# Tuning an antibody against a ribonuclease P protein

The target, the ribonuclease P protein component from an unclassified Zixibacteria bacterium: MKDESLPKLLILKSKKEFEEVFEKGSRKSSGNLTIYCYTSNQPGIKFGFLADKRIKKSVSRNKLKRWLREIVRKNKEKFSSGQKTIFFAKKEALDKTYWDLYADFEKLFE

The starting antibody Fv, with heavy and light variable domains: VH: QVQLQESGPGLVKPSETLSLTCTVSGGSVSNTALEWGWIRQPPGKGLEWIGSIYYGESPYYNPSLKSRVTISVDTSKNQFSLKMNSMTAADTAVYYCARAQPLIVVGPELEITMTIVYWGQGTLVTVSS VL: QSALTQPPSVSGAPGQRVAISCTGSSATISDDNYVHWYQQLPRTAPKLLIYGNDQRYSGVPDRFSGSQSGTSASLVITGLQPEDEADYFCQSYDDDLEAKVFGTGTKVTVL

Folding the sequences together gives this model.
Amino acid sequence: MKDESLPKLLILKSKKEFEEVFEKGSRKSSGNLTIYCYTSNQPGIKFGFLADKRIKKSVSRNKLKRWLREIVRKNKEKFSSGQKTIFFAKKEALDKTYWDLYADFEKLFE
Amino acid sequence: QVQLQESGPGLVKPSETLSLTCTVSGGSVSNTALEWGWIRQPPGKGLEWIGSIYYGESPYYNPSLKSRVTISVDTSKNQFSLKMNSMTAADTAVYYCARAQPLIVVGPELEITMTIVYWGQGTLVTVSS
Amino acid sequence: QSALTQPPSVSGAPGQRVAISCTGSSATISDDNYVHWYQQLPRTAPKLLIYGNDQRYSGVPDRFSGSQSGTSASLVITGLQPEDEADYFCQSYDDDLEAKVFGTGTKVTVL
């Protein structure tokens, strides 16, 4: 099992799961990061990670998603049961650092 | 069920202002993930995007129309609206309100695209003396 | 803002294949954006058919398919049915204008 940063039980994977958050939730943006959040009546916490297709290299998109997973892992206490949160790395994140994304995360969760 | 319904006058005199309202049921205009828009279609012709708004953000407009268009949201009535100044015969069209939302594109990776998913029934606006 | 060109009409007999092109530019159709397709039955509002170049929206039969290559996109209907007689519009986002743009529209006639 590759249970490195977040248990896979906590990861949104299907198209339907993502689209539920988009349709029922809300959006907030800061600098290089957009989040979509929906709180359901079902217990548990779920996370999704996406990157803008205009970030052409898959290595770059995967790095940004990996950084976001690490930020979430270190800040799990900021999330409550029932919350489904999707993190989207905007195209502006291409040449940014882990700490730039961390700053955006902190701003969105103030 | 999400439903969008346009309302407003079907007849507008030249040089006057068109005012249309879209009433949303089965959802909330204050959902910040969704984009609310207006599209028109002259009789027998194609579709033209007029403009769109995310709740809480500045609207954005078709550059060819932006000087005379205003889109706004009224959360107390769960509505969004279009005003278009200085109407002419060329503005005669069916006017649609619409909701766009992110949809998932399945490829080598999951990606998103804002997509117009729900359309109102449309309302014909005729500009005539 | 008709920056997307479609043939005015195409036709086919029931069971045949028809294709509708949507020709744009690097500002309207590229690897940086997506093309969506709408079906408009007579006297009705458009409805979403294909999004993201090739994704069928919920409830759309698998005889509809979409693709994008270079600055062009295509909608293909296989096994054409009488109920497919409608107008079809492509739609994308023009990066230079920062505006949504629709294609000129194609009437599909079932013979």

The site includes a target helix bearing Lys15, Phe18, Glu19, Phe22 and Glu23, and strands bearing Arg27, Tyr36, Leu50 and Phe88. Beside them lies a basic patch of Lys53, Arg54, Lys56, Arg61 and Lys65. However plausible, all structures and binding effects here are computed, not measured.

Numbering is sequential along each chain. Antibody residues are marked heavy or light, and unmarked residues belong to the target. Each design is compared with the parent sequence, the best so far.

## Design 1

If heavy I104F and light Y34N were the only differences from the parent sequence, would binding remain the same?

No, it is predicted to fall sharply. Heavy Ile104, in CDR-H3, lies against Lys15, Phe18, Glu19 and Phe22, while light Tyr34, in CDR-L1, rests on Lys53. The new complex cannot be placed reliably, so crowding by the phenyl ring is only a guess.

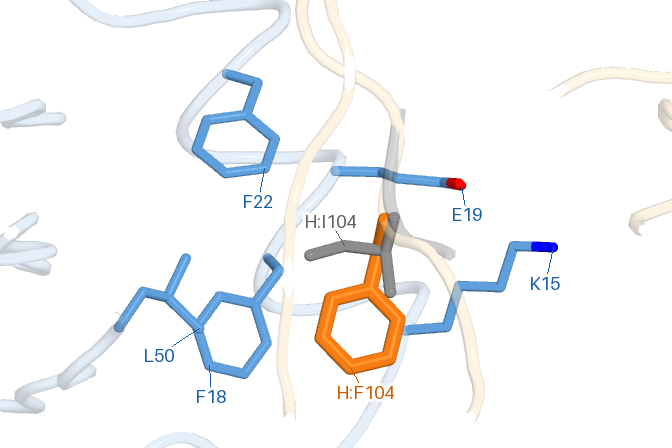
Heavy I104F near target Lys15, Phe18, Glu19 and Phe22, with the old side chain gray, the new one orange and target residues blue. Dashes in these pictures mark polar contacts in a single prediction; the text follows the consensus of the predictions, so the two can differ.

## Design 2

What do heavy N31A and light Y34S do to the strength of the complex?

Nothing notable, by prediction. Alanine in CDR-H1 gives up the asparagine's hydrogen bonds to the Glu23 and Gly25 backbone. Serine hydrogen-bonds to Lys53 where tyrosine packed, so losses and gains may cancel.

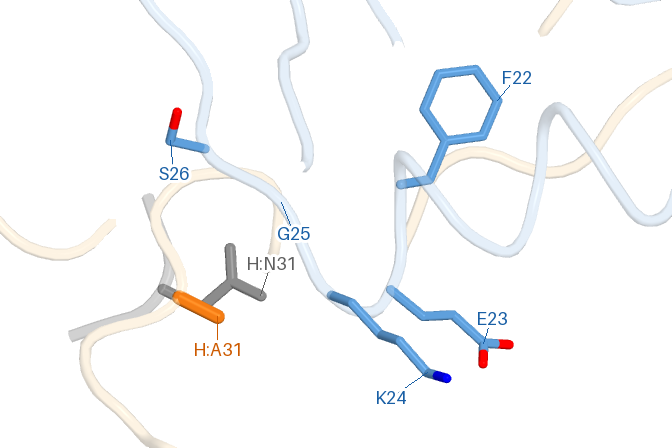
Heavy N31A near target Glu23 and Gly25.

## Design 3

Would heavy T32Y with light R56K be a step backward?

Yes, modelled binding worsens greatly. Heavy Thr32 hydrogen-bonds to the Arg27 backbone, whereas light Arg56 only grazes Lys15. No dependable pose emerges, but replacing the small polar threonine is the likelier cause.

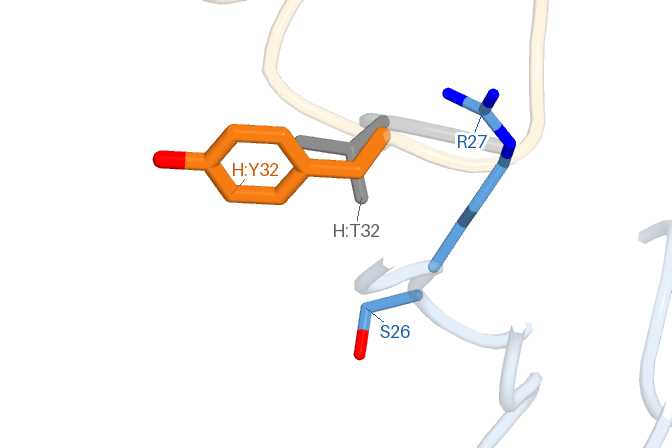
Heavy T32Y beside target Ser26 and Arg27.

## Design 4

Are heavy R99F, heavy L110T and light Y34F bad news for binding?

Yes, predicted binding suffers. Heavy position 99 loses its salt bridge to Glu23, and the smaller heavy Thr110 trades Phe18 for Leu50. Light Phe34 still rests on Lys53, which points toward the heavy substitutions.

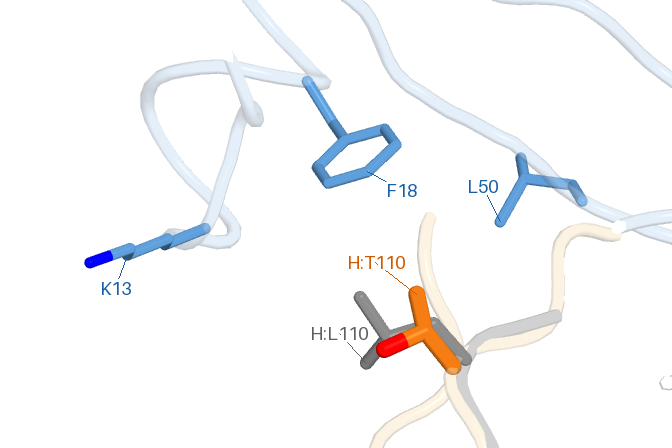
Heavy L110T near target Lys13, Phe18 and Leu50.

## Design 5

With heavy T32W and I104Y, would binding stay the same?

No, a steep drop is predicted. Large rings replace the threonine that bonds to Arg27 and the isoleucine that fits the helix. Either could obstruct docking, but the pose is too uncertain to tell.

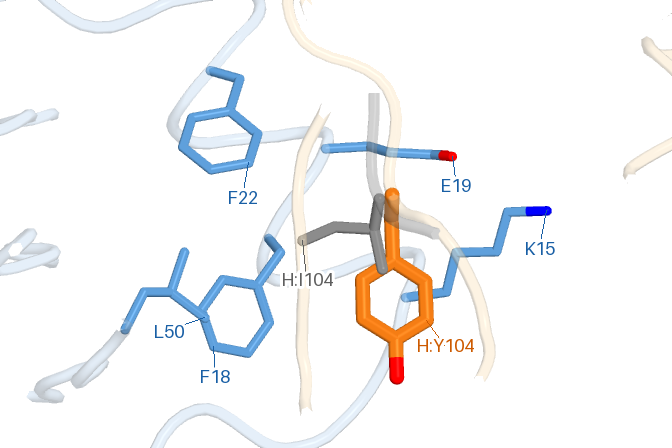
Heavy I104Y near target Lys15, Phe18, Glu19 and Phe22.

## Design 6

How do heavy T32L and I104F affect the complex?

They weaken it greatly in the model, again leaving no trustworthy pose. Leucine is smaller than tryptophan but still lacks threonine's hydroxyl for Arg27. Its effect cannot be separated from that of the ring facing the helix.

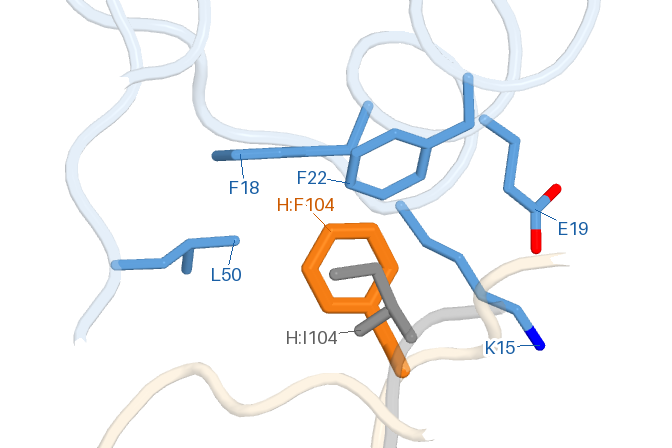
Heavy I104F near target Phe18, Phe22 and Leu50.

## Design 7

Would heavy L110F with light D95E set this binder back?

No, it is a predicted step forward. Heavy Leu110 packs only against Phe18, while phenylalanine also reaches Lys13, Ser14 and Lys15. Light position 95 makes no lasting contact either way, so the broader ring probably explains the gain. Both substitutions enter the parent sequence.

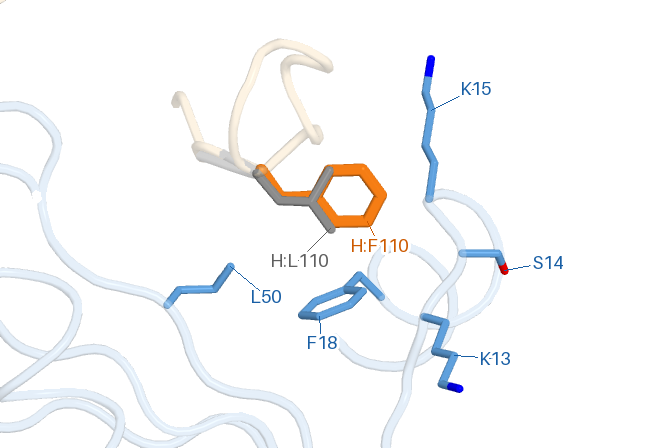
Heavy L110F near target Lys13, Ser14, Lys15 and Phe18.

## Design 8

Do heavy E57D, I104H and Y118F spell trouble?

Yes, computed binding suffers badly, and the pose is unresolved. Heavy Glu57's salt-bridge reach toward Arg27 is shortened, and a polar ring replaces heavy Ile104 on the helix. Heavy Tyr118 only brushes Glu23, making it the weakest suspect.

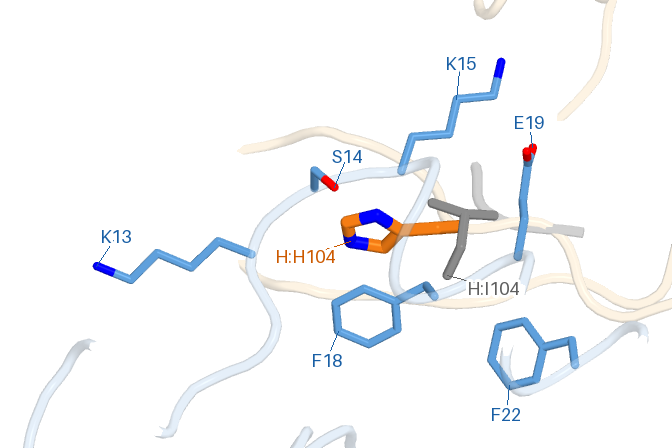
Heavy I104H near target Lys15, Phe18, Glu19 and Phe22.

## Design 9

Would binding be unchanged by heavy E111H and light E98K?

No, it is expected to increase. Histidine keeps the packing on Lys53 and moves a hydrogen bond from the Lys53 backbone to that of Ala51. Light position 98 has no steady contact before or after. The new bond may help, though contacts hardly explain why losing two acids suits so basic a site. Both substitutions are kept.

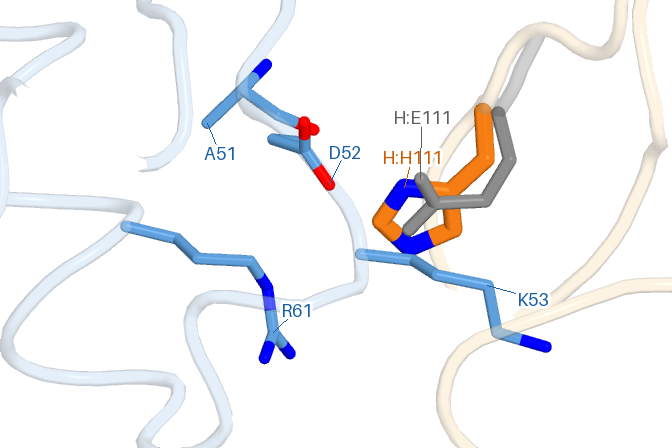
Heavy E111H near target Ala51, Lys53 and Arg61.

## Design 10

What do heavy T32W and F110Q do to binding strength?

They weaken it greatly, by prediction. Tryptophan packs on Arg27 and keeps a backbone bond, but loses threonine's side-chain bond. Glutamine abandons the ring's broad contact, merely skimming Lys13 and Leu50. Heavy Ile104 also loses Phe22, suggesting a disturbed loop.

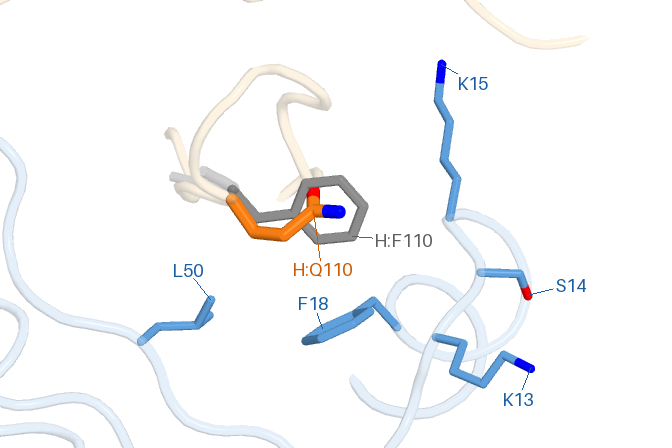
Heavy F110Q near target Lys13, Lys15, Phe18 and Leu50.

## Design 11

Would heavy P102V, E109D and I112V be a step backward?

No, the prediction is more like standing still. Heavy Val102 adds Tyr36 to its Phe22 contact, and heavy Val112 retains Phe22 and Phe88. The shorter heavy Asp109 bridges to Arg61 but no longer Lys65, perhaps offsetting the extra packing.

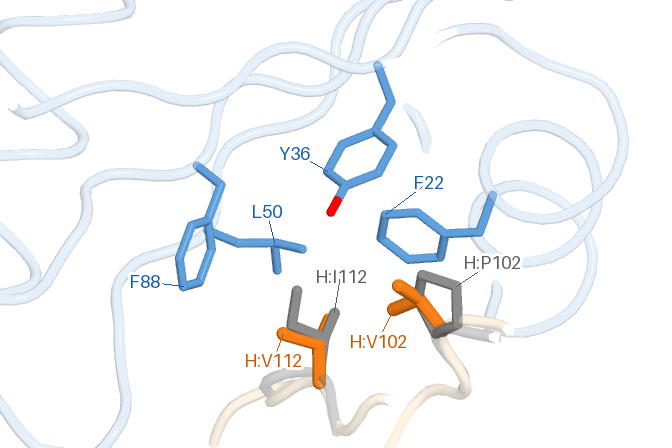
Heavy I112V and P102V near target Phe22, Tyr36, Leu50 and Phe88.

## Design 12

Are heavy E35Q, P102L and I112P bad news?

No, good news: predicted binding rises. Heavy Leu102 covers Tyr36 as well as Phe22, and heavy Pro112 adds Leu50 to Phe22 and Phe88. Heavy position 35 makes no stable contact in either form. The nonpolar patch seems better filled, although no single substitution can be credited. All three carry forward.

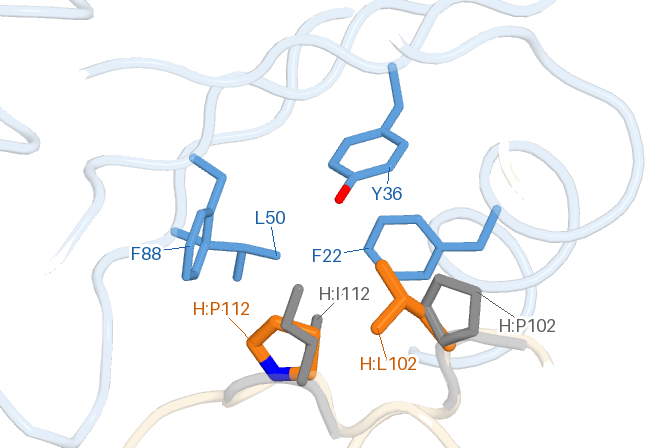
Heavy I112P and P102L near target Phe22, Tyr36, Leu50 and Phe88.

## Design 13

If heavy N31Y and A33Q were the only changes, would binding hold steady?

Yes, it is predicted to stay about the same. Tyrosine forfeits the hydrogen bond to the Glu23 backbone. Glutamine keeps alanine's Tyr36 contact and bonds to the backbone of Phe22, Glu23 and Gly25, possibly compensating. The parent sequence stands.

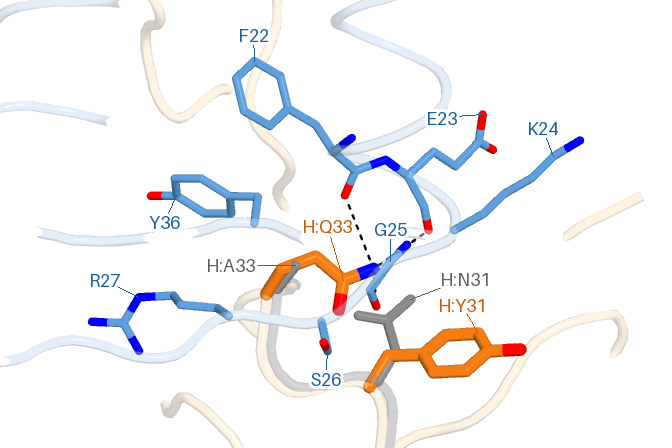
Heavy A33Q and N31Y near target Phe22, Glu23, Gly25 and Tyr36.

## Design 14

How does the complex fare with heavy I104K, light N33S and light Y34D?

It is much weaker in the model. Light Ser33 keeps its backbone bond to Lys53, and light Asp34 replaces packing there with a salt bridge. Heavy Lys104, however, loses Phe22 and brings charge to a largely nonpolar spot. Heavy Phe110 also leaves Ser14 and Lys15, so the loop's fit probably suffers.

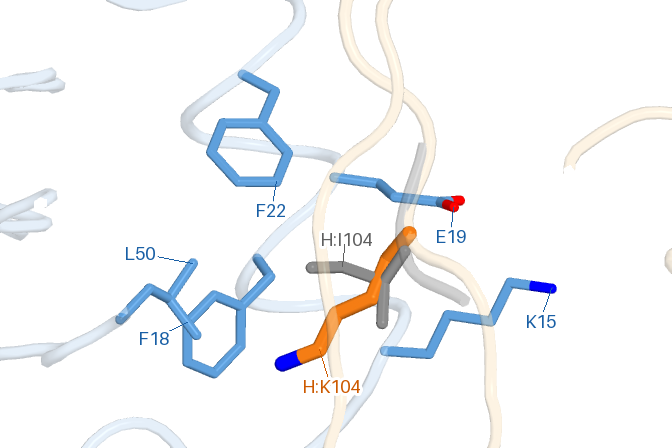
Heavy I104K near target Lys15, Phe18, Glu19 and Phe22.

## Design 15

Would heavy L34I, light D32T and light Y34F lose ground?

No, predicted binding hardly moves. Heavy position 34 stays marginal to Phe22 and Glu23, and light Phe34 preserves the Lys53 packing. Light Thr32 touches Arg54 and Lys56 without aspartate's salt bridge to Lys56, suggesting that this bridge is dispensable.

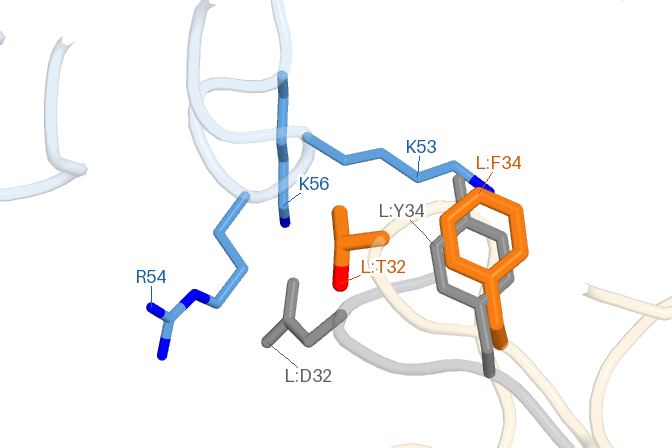
Light D32T and Y34F near target Lys53, Arg54 and Lys56.

## Design 16

Should heavy V106S and light Y34F worry a designer?

No, the computed effect is neutral. Serine loosens valine's contact with Lys15, while light Gln55 gains a hydrogen bond to that lysine. Phenylalanine again lies on Lys53, so the tyrosine hydroxyl appears unnecessary.

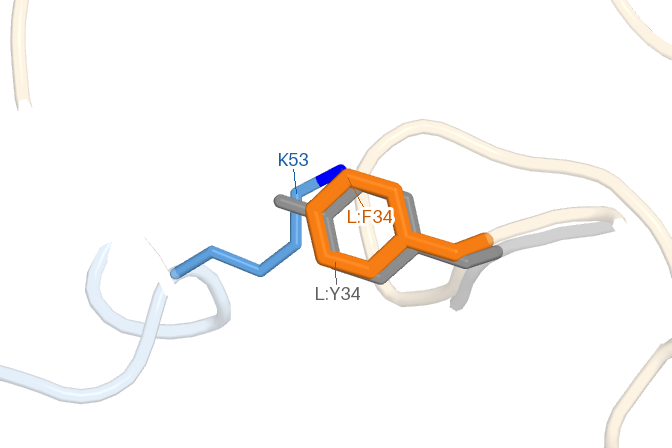
Light Y34F beside target Lys53.

## Design 17

Would binding remain the same with heavy E57M, I104F and Y118E?

No, a large decrease is predicted. Methionine forfeits the Arg27 salt bridge, and heavy position 118 loses its faint touch on Glu23. Heavy Phe104 keeps the helix contacts and adds Leu50, yet heavy Arg99 loses Glu23 and heavy Leu103 loses Glu19. The ring may displace its neighbors, though the lost charge pairs could matter as much.

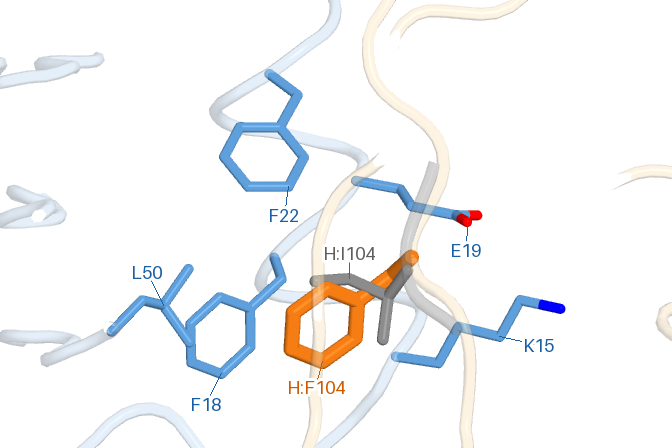
Heavy I104F near target Lys15, Phe18, Glu19, Phe22 and Leu50.

## What this target wants

The best sequence is design 12, predicted to bind far better than the start, with a confidently modelled interface. It carries heavy E35Q, P102L, L110F, E111H and I112P, plus light D95E and E98K.

Its sequence: VH: QVQLQESGPGLVKPSETLSLTCTVSGGSVSNTALQWGWIRQPPGKGLEWIGSIYYGESPYYNPSLKSRVTISVDTSKNQFSLKMNSMTAADTAVYYCARAQLLIVVGPEFHPTMTIVYWGQGTLVTVSS VL: QSALTQPPSVSGAPGQRVAISCTGSSATISDDNYVHWYQQLPRTAPKLLIYGNDQRYSGVPDRFSGSQSGTSASLVITGLQPEDEADYFCQSYDEDLKAKVFGTGTKVTVL

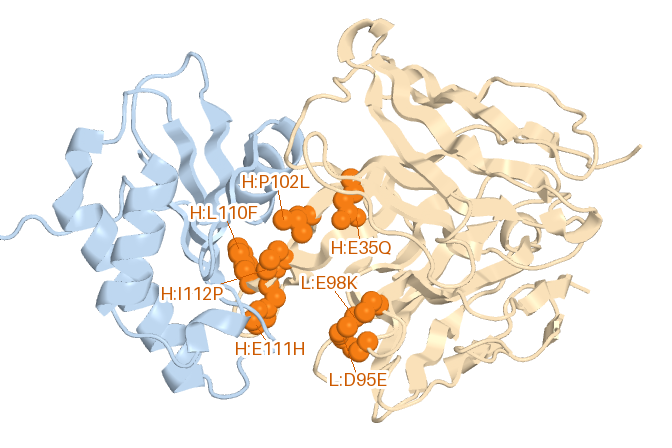
The final complex, with the target pale blue, the antibody pale orange and side chains that differ from the start as orange spheres.

The predictions favor a largely nonpolar CDR-H3. Heavy Ile104 fits the helix, heavy Phe110 spreads over Ser14, Lys15 and Phe18, and heavy Leu102 and Pro112 together cover Phe22, Tyr36, Leu50 and Phe88.

Around that core, they favor heavy Thr32 and His111 bonding to the target backbone, and salt bridges from heavy Glu57 to Arg27, heavy Arg99 to Glu23, and heavy Glu109 to Arg61 and Lys65. Heavy positions 31 and 106 and light positions 32 and 34 appear more forgiving.

They disfavor rings or lysine at heavy 104, bulkier residues at heavy 32, and threonine or glutamine at heavy 110. Each of these appears only alongside other substitutions, so the warnings rest on recurring patterns.